# Nanobody mutations against a DUF4168 domain-containing protein

The target was a DUF4168 domain-containing protein from an unclassified Gloeocapsa.

Target sequence: MYLRRLCYLTLIASLVTYSISISAQSVDEQQINMYAQAALEIETHRQRAYQEIQTILGKTPPPIVCNQPRSYNSLPAAAEKVAISYCQTSENIVEKSGLTVTEFNQITQKISEDQELERRVQNVIIELQKP

Starting nanobody, numbered sequentially rather than by an antibody scheme: QVQLQESGGGLVQPGGSLRLSCAASGRTFLILEMSWFRQAPGKEREFVATAYLIGGGTFYADSVQGRFTVSRDNAKNTVYLQMNSLKPEDTAVYYCAIRRLSPFVNEYYYWGQGTQVTVSS

Predicted starting complex, target first:
Amino acid sequence: MYLRRLCYLTLIASLVTYSISISAQSVDEQQINMYAQAALEIETHRQRAYQEIQTILGKTPPPIVCNQPRSYNSLPAAAEKVAISYCQTSENIVEKSGLTVTEFNQITQKISEDQELERRVQNVIIELQKP
Amino acid sequence: QVQLQESGGGLVQPGGSLRLSCAASGRTFLILEMSWFRQAPGKEREFVATAYLIGGGTFYADSVQGRFTVSRDNAKNTVYLQMNSLKPEDTAVYYCAIRRLSPFVNEYYYWGQGTQVTVSS
Repeated sequence: MYLRRLCYLTLIASLVTYSISISAQSVDEQQINMYAQAALEIETHRQRAYQEIQTILGKTPPPIVCNQPRSYNSLPAAAEKVAISYCQTSENIVEKSGLTVTEFNQITQKISEDQELERRVQNVIIELQKP
Repeated sequence: QVQLQESGGGLVQPGGSLRLSCAASGRTFLILEMSWFRQAPGKEREFVATAYLIGGGTFYADSVQGRFTVSRDNAKNTVYLQMNSLKPEDTAVYYCAIRRLSPFVNEYYYWGQGTQVTVSS
């Protein structure tokens, strides 16, 4: 019992230290720009895909979560093809931006947890949409 | 973290008009779409209209195309639904909903509490 507590505390301390280091270093201005560019481009494809799937289904599509194939693989074949194409295009856009999908998802999670980061990303998206 | 407040519902005669509003407060950054849904008693919630942040477009259910107009004021984080030529079948609770970022994680779904629209003589 005592040895299990010591191992637990050591693991917790390591995780906290790692988290602080990663958070302090992991989203710089270049990554914010890459993220914002990818998100802006993906959104155009998402709007088309969801509208097309709605036309095929005759009703609102379920949420399509590209890393969860169960979110779309039970759709009718035509709608499933649209979902697959949308997800492949989204992955390609992220990788062309200079991020991996893993990095993109980590930044998405950090945005959900950090309002200042969210504001910075929005400001870049606004700037990217200016003529 | 985001609160949505609908307003503008009420009782109206067939052929009449109403304008719904939905204001977002709290974490109002990166609201990529603001949407209206509706639910009649005993029926599933159905899509009505969406206004997009990026591209500025709109999208409508076939049943409301040409009668309803969705618009958004990004400075106020508010979406509007102008409903014209109302029919008894438009009677429902109308819900505002917003979506945030990412195709790869499930991070949608902030919903308002709804506003009642009743179309009857």

All structures here were computer models, and every binding outcome was predicted from them, not measured.

## CDR2 and the tip of CDR3

The first mutant, Y52->T/I54->L in CDR2, was predicted to be very harmful. Binder Y52 had rested against target Q47, and I54 against target L40, E43 and I125. The mutant could not be placed reliably, so neither mutation could be singled out. The starting sequence remained the working design.

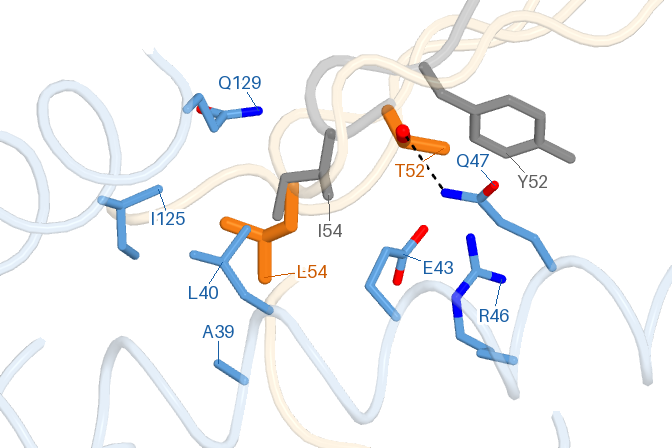
Y52->T/I54->L near target L40, E43, Q47 and I125, with old side chains gray, new ones orange and target residues blue. Dashes in these pictures mark polar contacts in a single prediction; some don't hold up in repeat predictions, and the text doesn't count them.

With F59->N/L101->S, predicted affinity decreased. In CDR2, F59 had lain against target Q51 and Q54, while L101 in CDR3 had met target Y35. Neither small polar replacement kept a stable contact, suggesting that lost nonpolar surface was the cost.

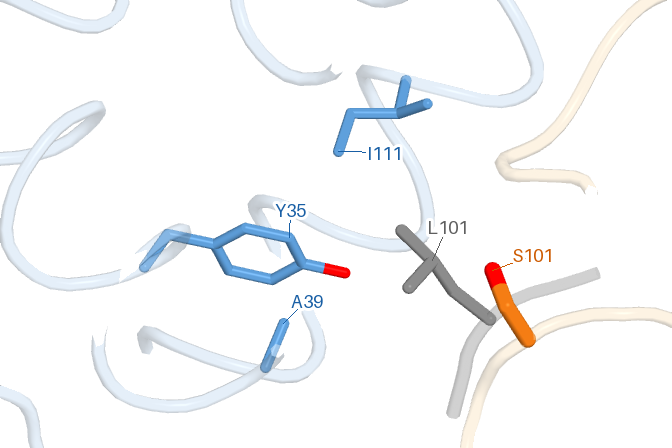
L101->S beside target Y35, A39 and I111.

F59->Q/F104->Q was predicted to be harmless but was not kept. Binder Q59 still reached target Q51 and hydrogen-bonded to Q54. Binder F104 had contacted target C66, S90, V94, F104 and N105, whereas Q104 only grazed target V65. The contacts did not explain why that loss was tolerated.

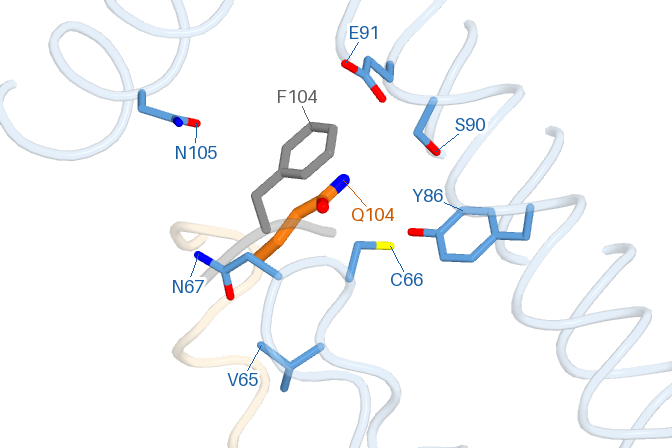
F104->Q near target V65, C66, S90 and N105.

S102->R/Y108->Q in CDR3 left predicted affinity about the same and was set aside. Arginine made fuller contact with target T108 than serine had, but formed no salt bridge. Binder position 108 had no lasting partner before or after.

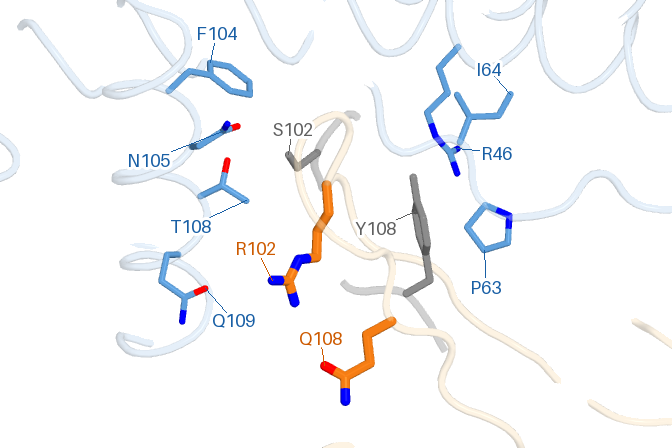
S102->R/Y108->Q with target P63, N105 and T108.

## CDR1, CDR2 and the C-terminal helices

Predicted affinity increased with F29->G/L30->I/Y52->R, which became the working design. In CDR1, glycine gave up the ring's packing against target E118, R119 and Q122, and I30 settled on target I111 and V121 instead of E118, V121 and Q122. Binder R52 stayed against target Q47. The nanobody shifted, bringing its L53 onto target Q122 and I125. A better hydrophobic fit may have helped, although no mutation was tested alone.

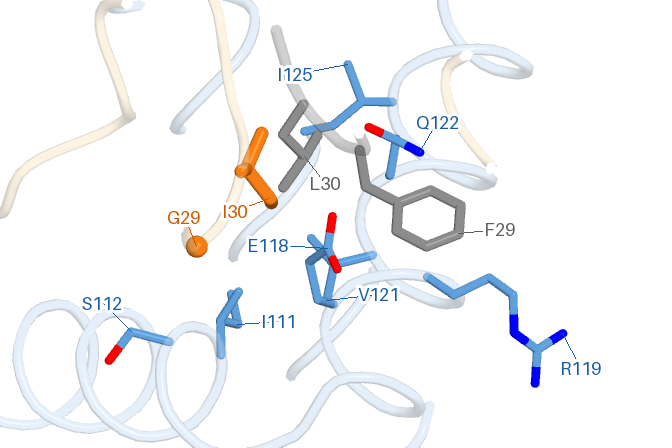
F29->G/L30->I near target I111, E118, V121 and Q122.

G29->L/R52->A sharply decreased predicted affinity, and no dependable pose emerged. Binder G29 had skimmed target I111, S112 and E118, and R52 had leaned on target Q47. Added bulk at one site or lost contact at the other might have unsettled the fit.

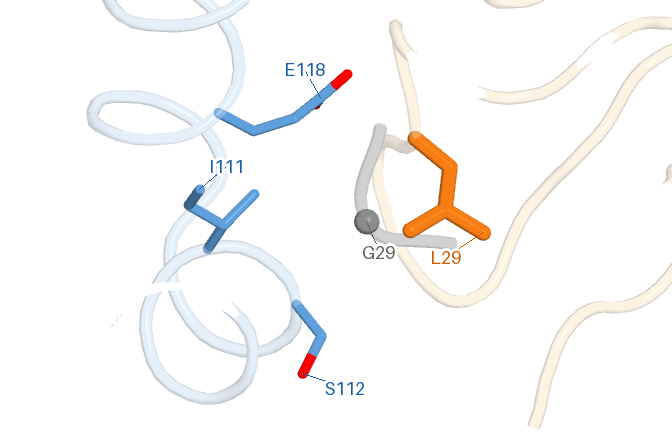
G29->L laid onto the earlier design's pose, beside target I111, S112 and E118.

L53->V/V105->D was predicted to be very harmful, again leaving the pose uncertain. Binder L53 had covered target Q122, I125 and I126, and V105 in CDR3 had touched target Y86. Valine reaches less far than leucine, and aspartate is costly to bury against a ring, so either could have contributed.

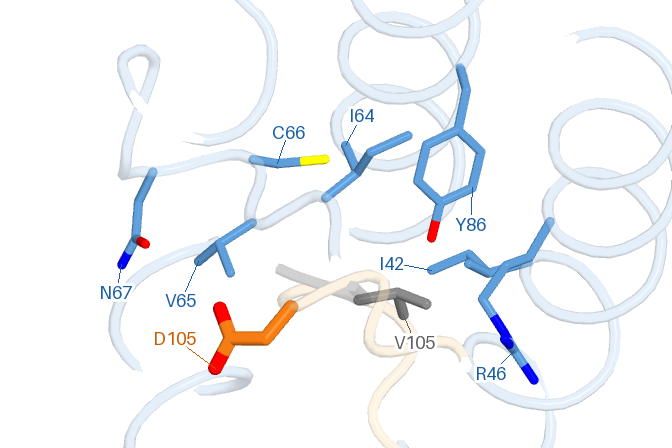
V105->D near target I64, V65 and Y86.

## CDR3 along the proline-rich loop

N106->L/E107->Q was predicted to be helpful and joined the working design. Both original residues had only brushed the target. L106 now nestled among target A49, Y50, I53, I64, A83 and Y86, a largely hydrophobic pocket suited to leucine. Q107 lay against target Y50 and hydrogen-bonded to the backbone of P61. Both new residues also formed backbone hydrogen bonds with target I64, so burial and backbone pairing plausibly worked together.

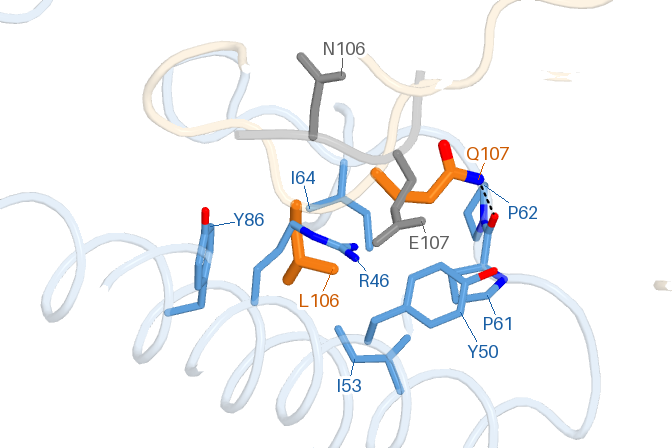
N106->L/E107->Q among target Y50, I53, P61, I64 and Y86.

## Contacts across the three CDRs

Predicted affinity held steady with R27->K/G29->S in CDR1, which was not carried forward. Lysine lost the salt bridge from binder R27 to target E113, and serine, like glycine, only skimmed target I111 and E118. That bridge therefore seemed dispensable.

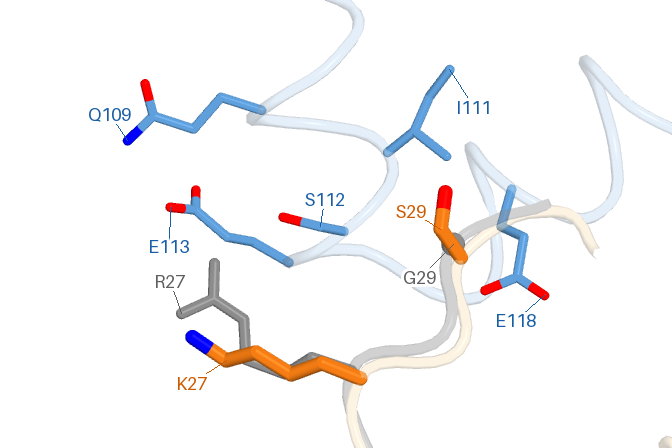
R27->K/G29->S near target I111, E113 and E118.

R52->P/Y108->F was predicted to be harmless and left the working design unchanged. Proline gave up the hydrogen bond and packing with target Q47, and F108 touched target P63 more lightly than tyrosine had. Neither original side chain appeared essential here.

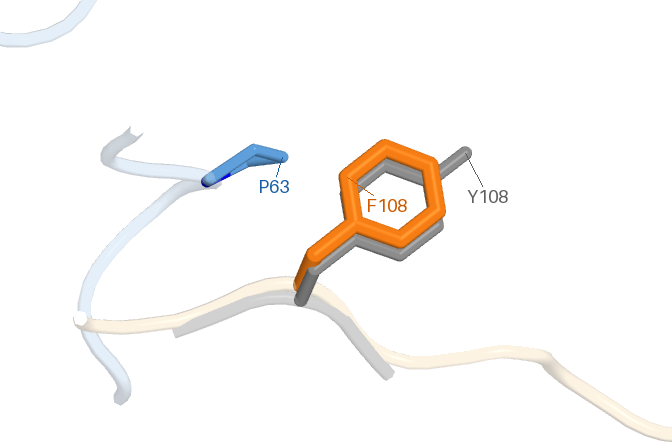
Y108->F beside target P63.

For I30->L/L53->I/Y108->H, predicted affinity decreased steeply. Binder position 30 lost target I111 and V121, position 53 lost target I126 and Q129, and H108 scarcely reached target P63. The salt bridge from binder E33 to target R46 also disappeared. Leucine and isoleucine differ only in branching, so shape may have mattered beyond hydrophobicity.

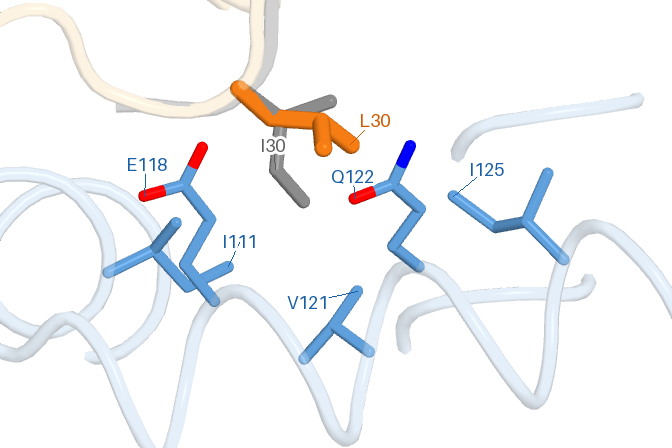
I30->L near target I111, V121 and Q122.

G55->K/Y109->K was predicted to be harmful. The backbone of G55 in CDR2 had hydrogen-bonded to target Q129, and Y109 in CDR3 to target Y50. Neither lysine found a steady partner, and those missing bonds may account for the decline.

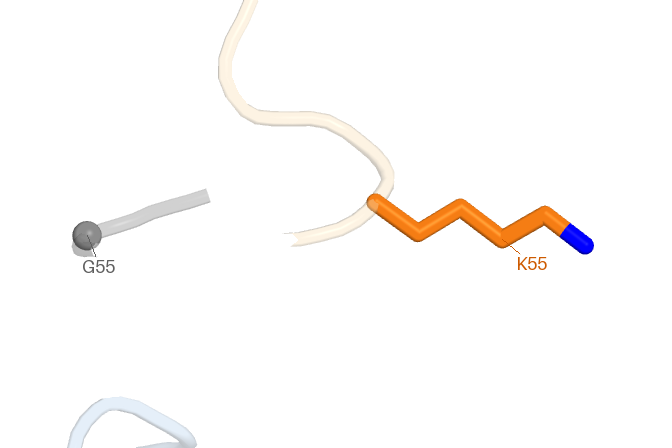
G55->K with the old binder laid onto the new pose and no target residue close enough to draw.

I54->S/F104->V brought a large decrease in predicted affinity. Serine lost the packing against target L40, E43 and I125. Valine kept the backbone bond to target C66 but lost the ring's contacts, including target S90, E91, V94 and V101, and the nanobody shifted. The earlier tolerance of F104->Q cast suspicion on I54->S, though that was in a different background.

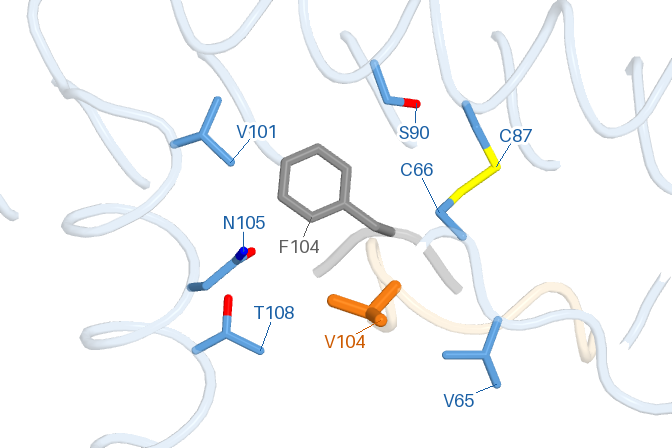
F104->V near target C66, S90 and V101.

L101->G/Y109->V was predicted to be very harmful. Glycine had no side chain to cover target Y35 and A39 as leucine had, and valine could not replace tyrosine's hydrogen bond to target Y50. Both losses echoed earlier unfavorable mutants.

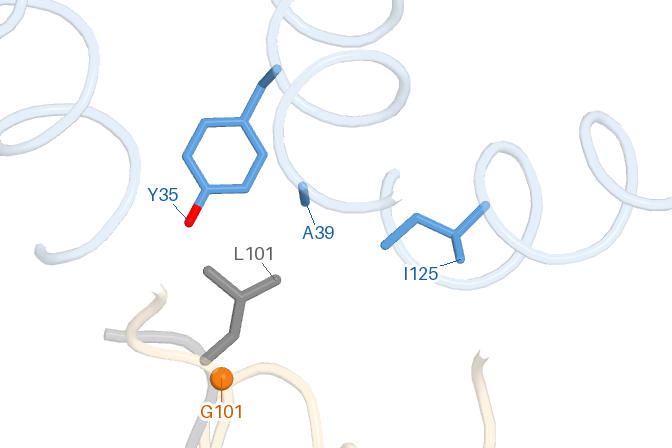
L101->G near target Y35, A39 and I125.

## The base and tip of CDR3

Predicted affinity decreased with G29->L/R99->L/Q107->Y. Binder L29 only grazed target E118, and L99 stayed against target R46 without arginine's salt bridge to target E43. Y107 spread over target Y50, T60, P61 and P62 but lost the hydrogen bond to P61, while binder Y109 lost its bond to target Y50. Extra packing apparently did not make up for the combined changes.

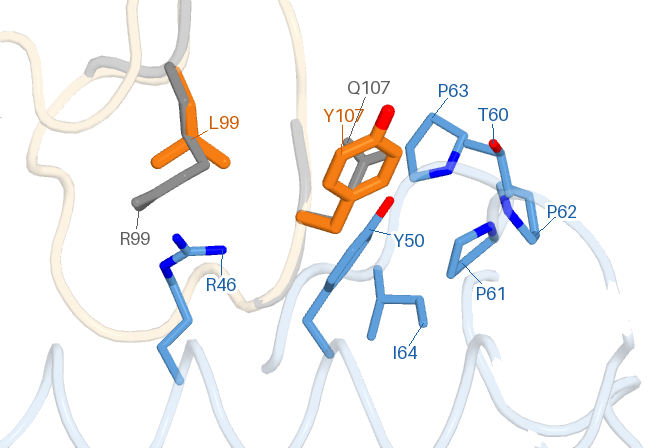
R99->L/Q107->Y near target R46, Y50, T60 and P61.

R99->Q/P103->L increased predicted affinity and became the working design. Glutamine gave up the salt bridge to target E43 but also removed a positive charge beside target R46. Where proline had met target F104, N105 and T108, leucine reached target V94, V101 and F104, and binder L101 gained contact with target F104 too. Reduced repulsion, more hydrophobic packing or both could explain the gain.

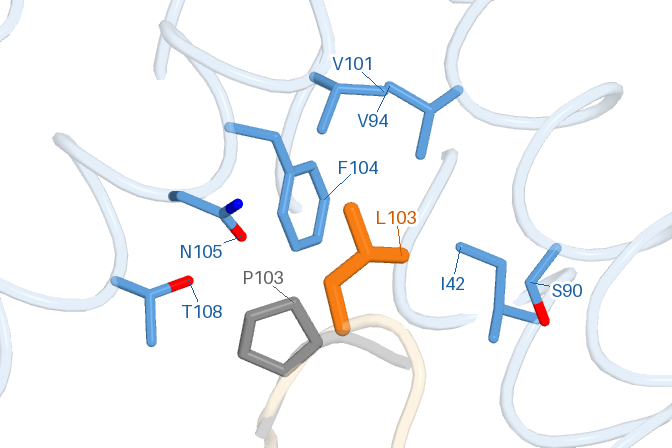
P103->L among target V94, V101 and F104.

Q99->L/Y109->K was predicted to be harmful. Leucine sat more fully against target R46, but lysine lost tyrosine's packing and hydrogen bond with target Y50, and binder Q107 lost its backbone pairing with target I64. Every mutant replacing Y109 had fared worse, though always alongside another mutation.

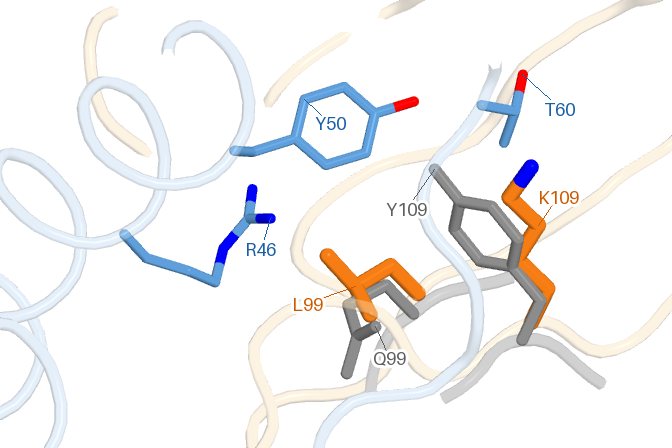
Q99->L/Y109->K near target R46, Y50 and T60.

L103->P/L106->N, restoring two starting residues, greatly decreased predicted affinity. Proline left the target's V94, V101 and F104 patch and merely brushed C66. Asparagine withdrew from the pocket, only grazing target Y50 and P63, and the backbone bonds to target I64 and C66 were lost. Together, the leucines seemed to anchor CDR3.

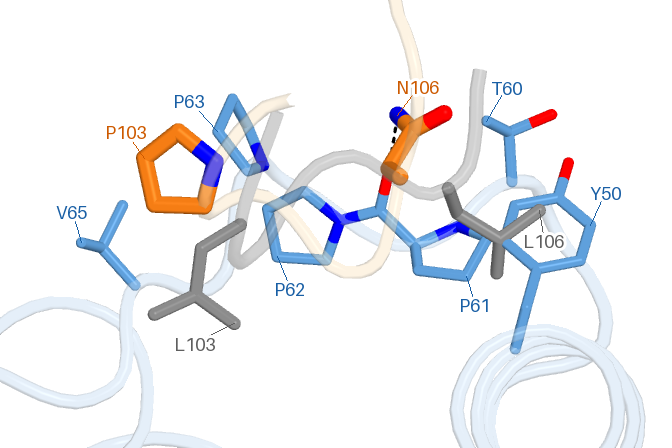
L103->P/L106->N near target Y50, P63 and V65, with the old binder laid onto the new pose.

## The whole interface

The best design carried F29->G/L30->I/Y52->R/R99->Q/P103->L/N106->L/E107->Q. Its interface was modeled with confidence, and its predicted affinity was far above that of the start.

Final sequence: QVQLQESGGGLVQPGGSLRLSCAASGRTGIILEMSWFRQAPGKEREFVATARLIGGGTFYADSVQGRFTVSRDNAKNTVYLQMNSLKPEDTAVYYCAIQRLSLFVLQYYYWGQGTQVTVSS

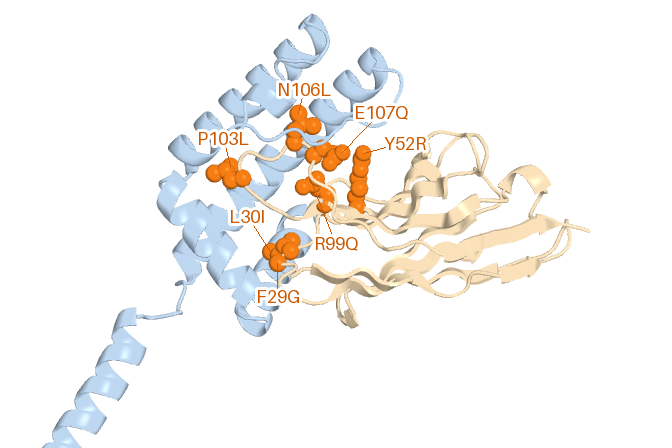
The final complex, with the target pale blue, the binder pale orange and side chains that differ from the start as orange spheres.

The predictions favored a CDR3 with hydrophobic anchors: L106 in the pocket around target Y50, I53 and Y86, L103 on target V94, V101 and F104, and L101 against target Y35 and A39. Polar support came from backbone pairing with target I64 and C66, binder Q107 bonding to target P61, and binder Y109 bonding to target Y50. Neutral, polar Q99 was suitable beside target R46.

Elsewhere, the favored designs set binder I30, L53 and I54 against nonpolar parts of the target's helices, with glycine at 55 and a small residue at 29. Binder positions 27, 52, 102 and 108 accepted some substitutions. Although mutations were always tested in groups, the predictions argued against shrinking the aliphatic anchors or making them polar, swapping leucine and isoleucine at 30, 53 or 54, placing leucine at 29 or 99, and introducing charge at 55, 105 or 109.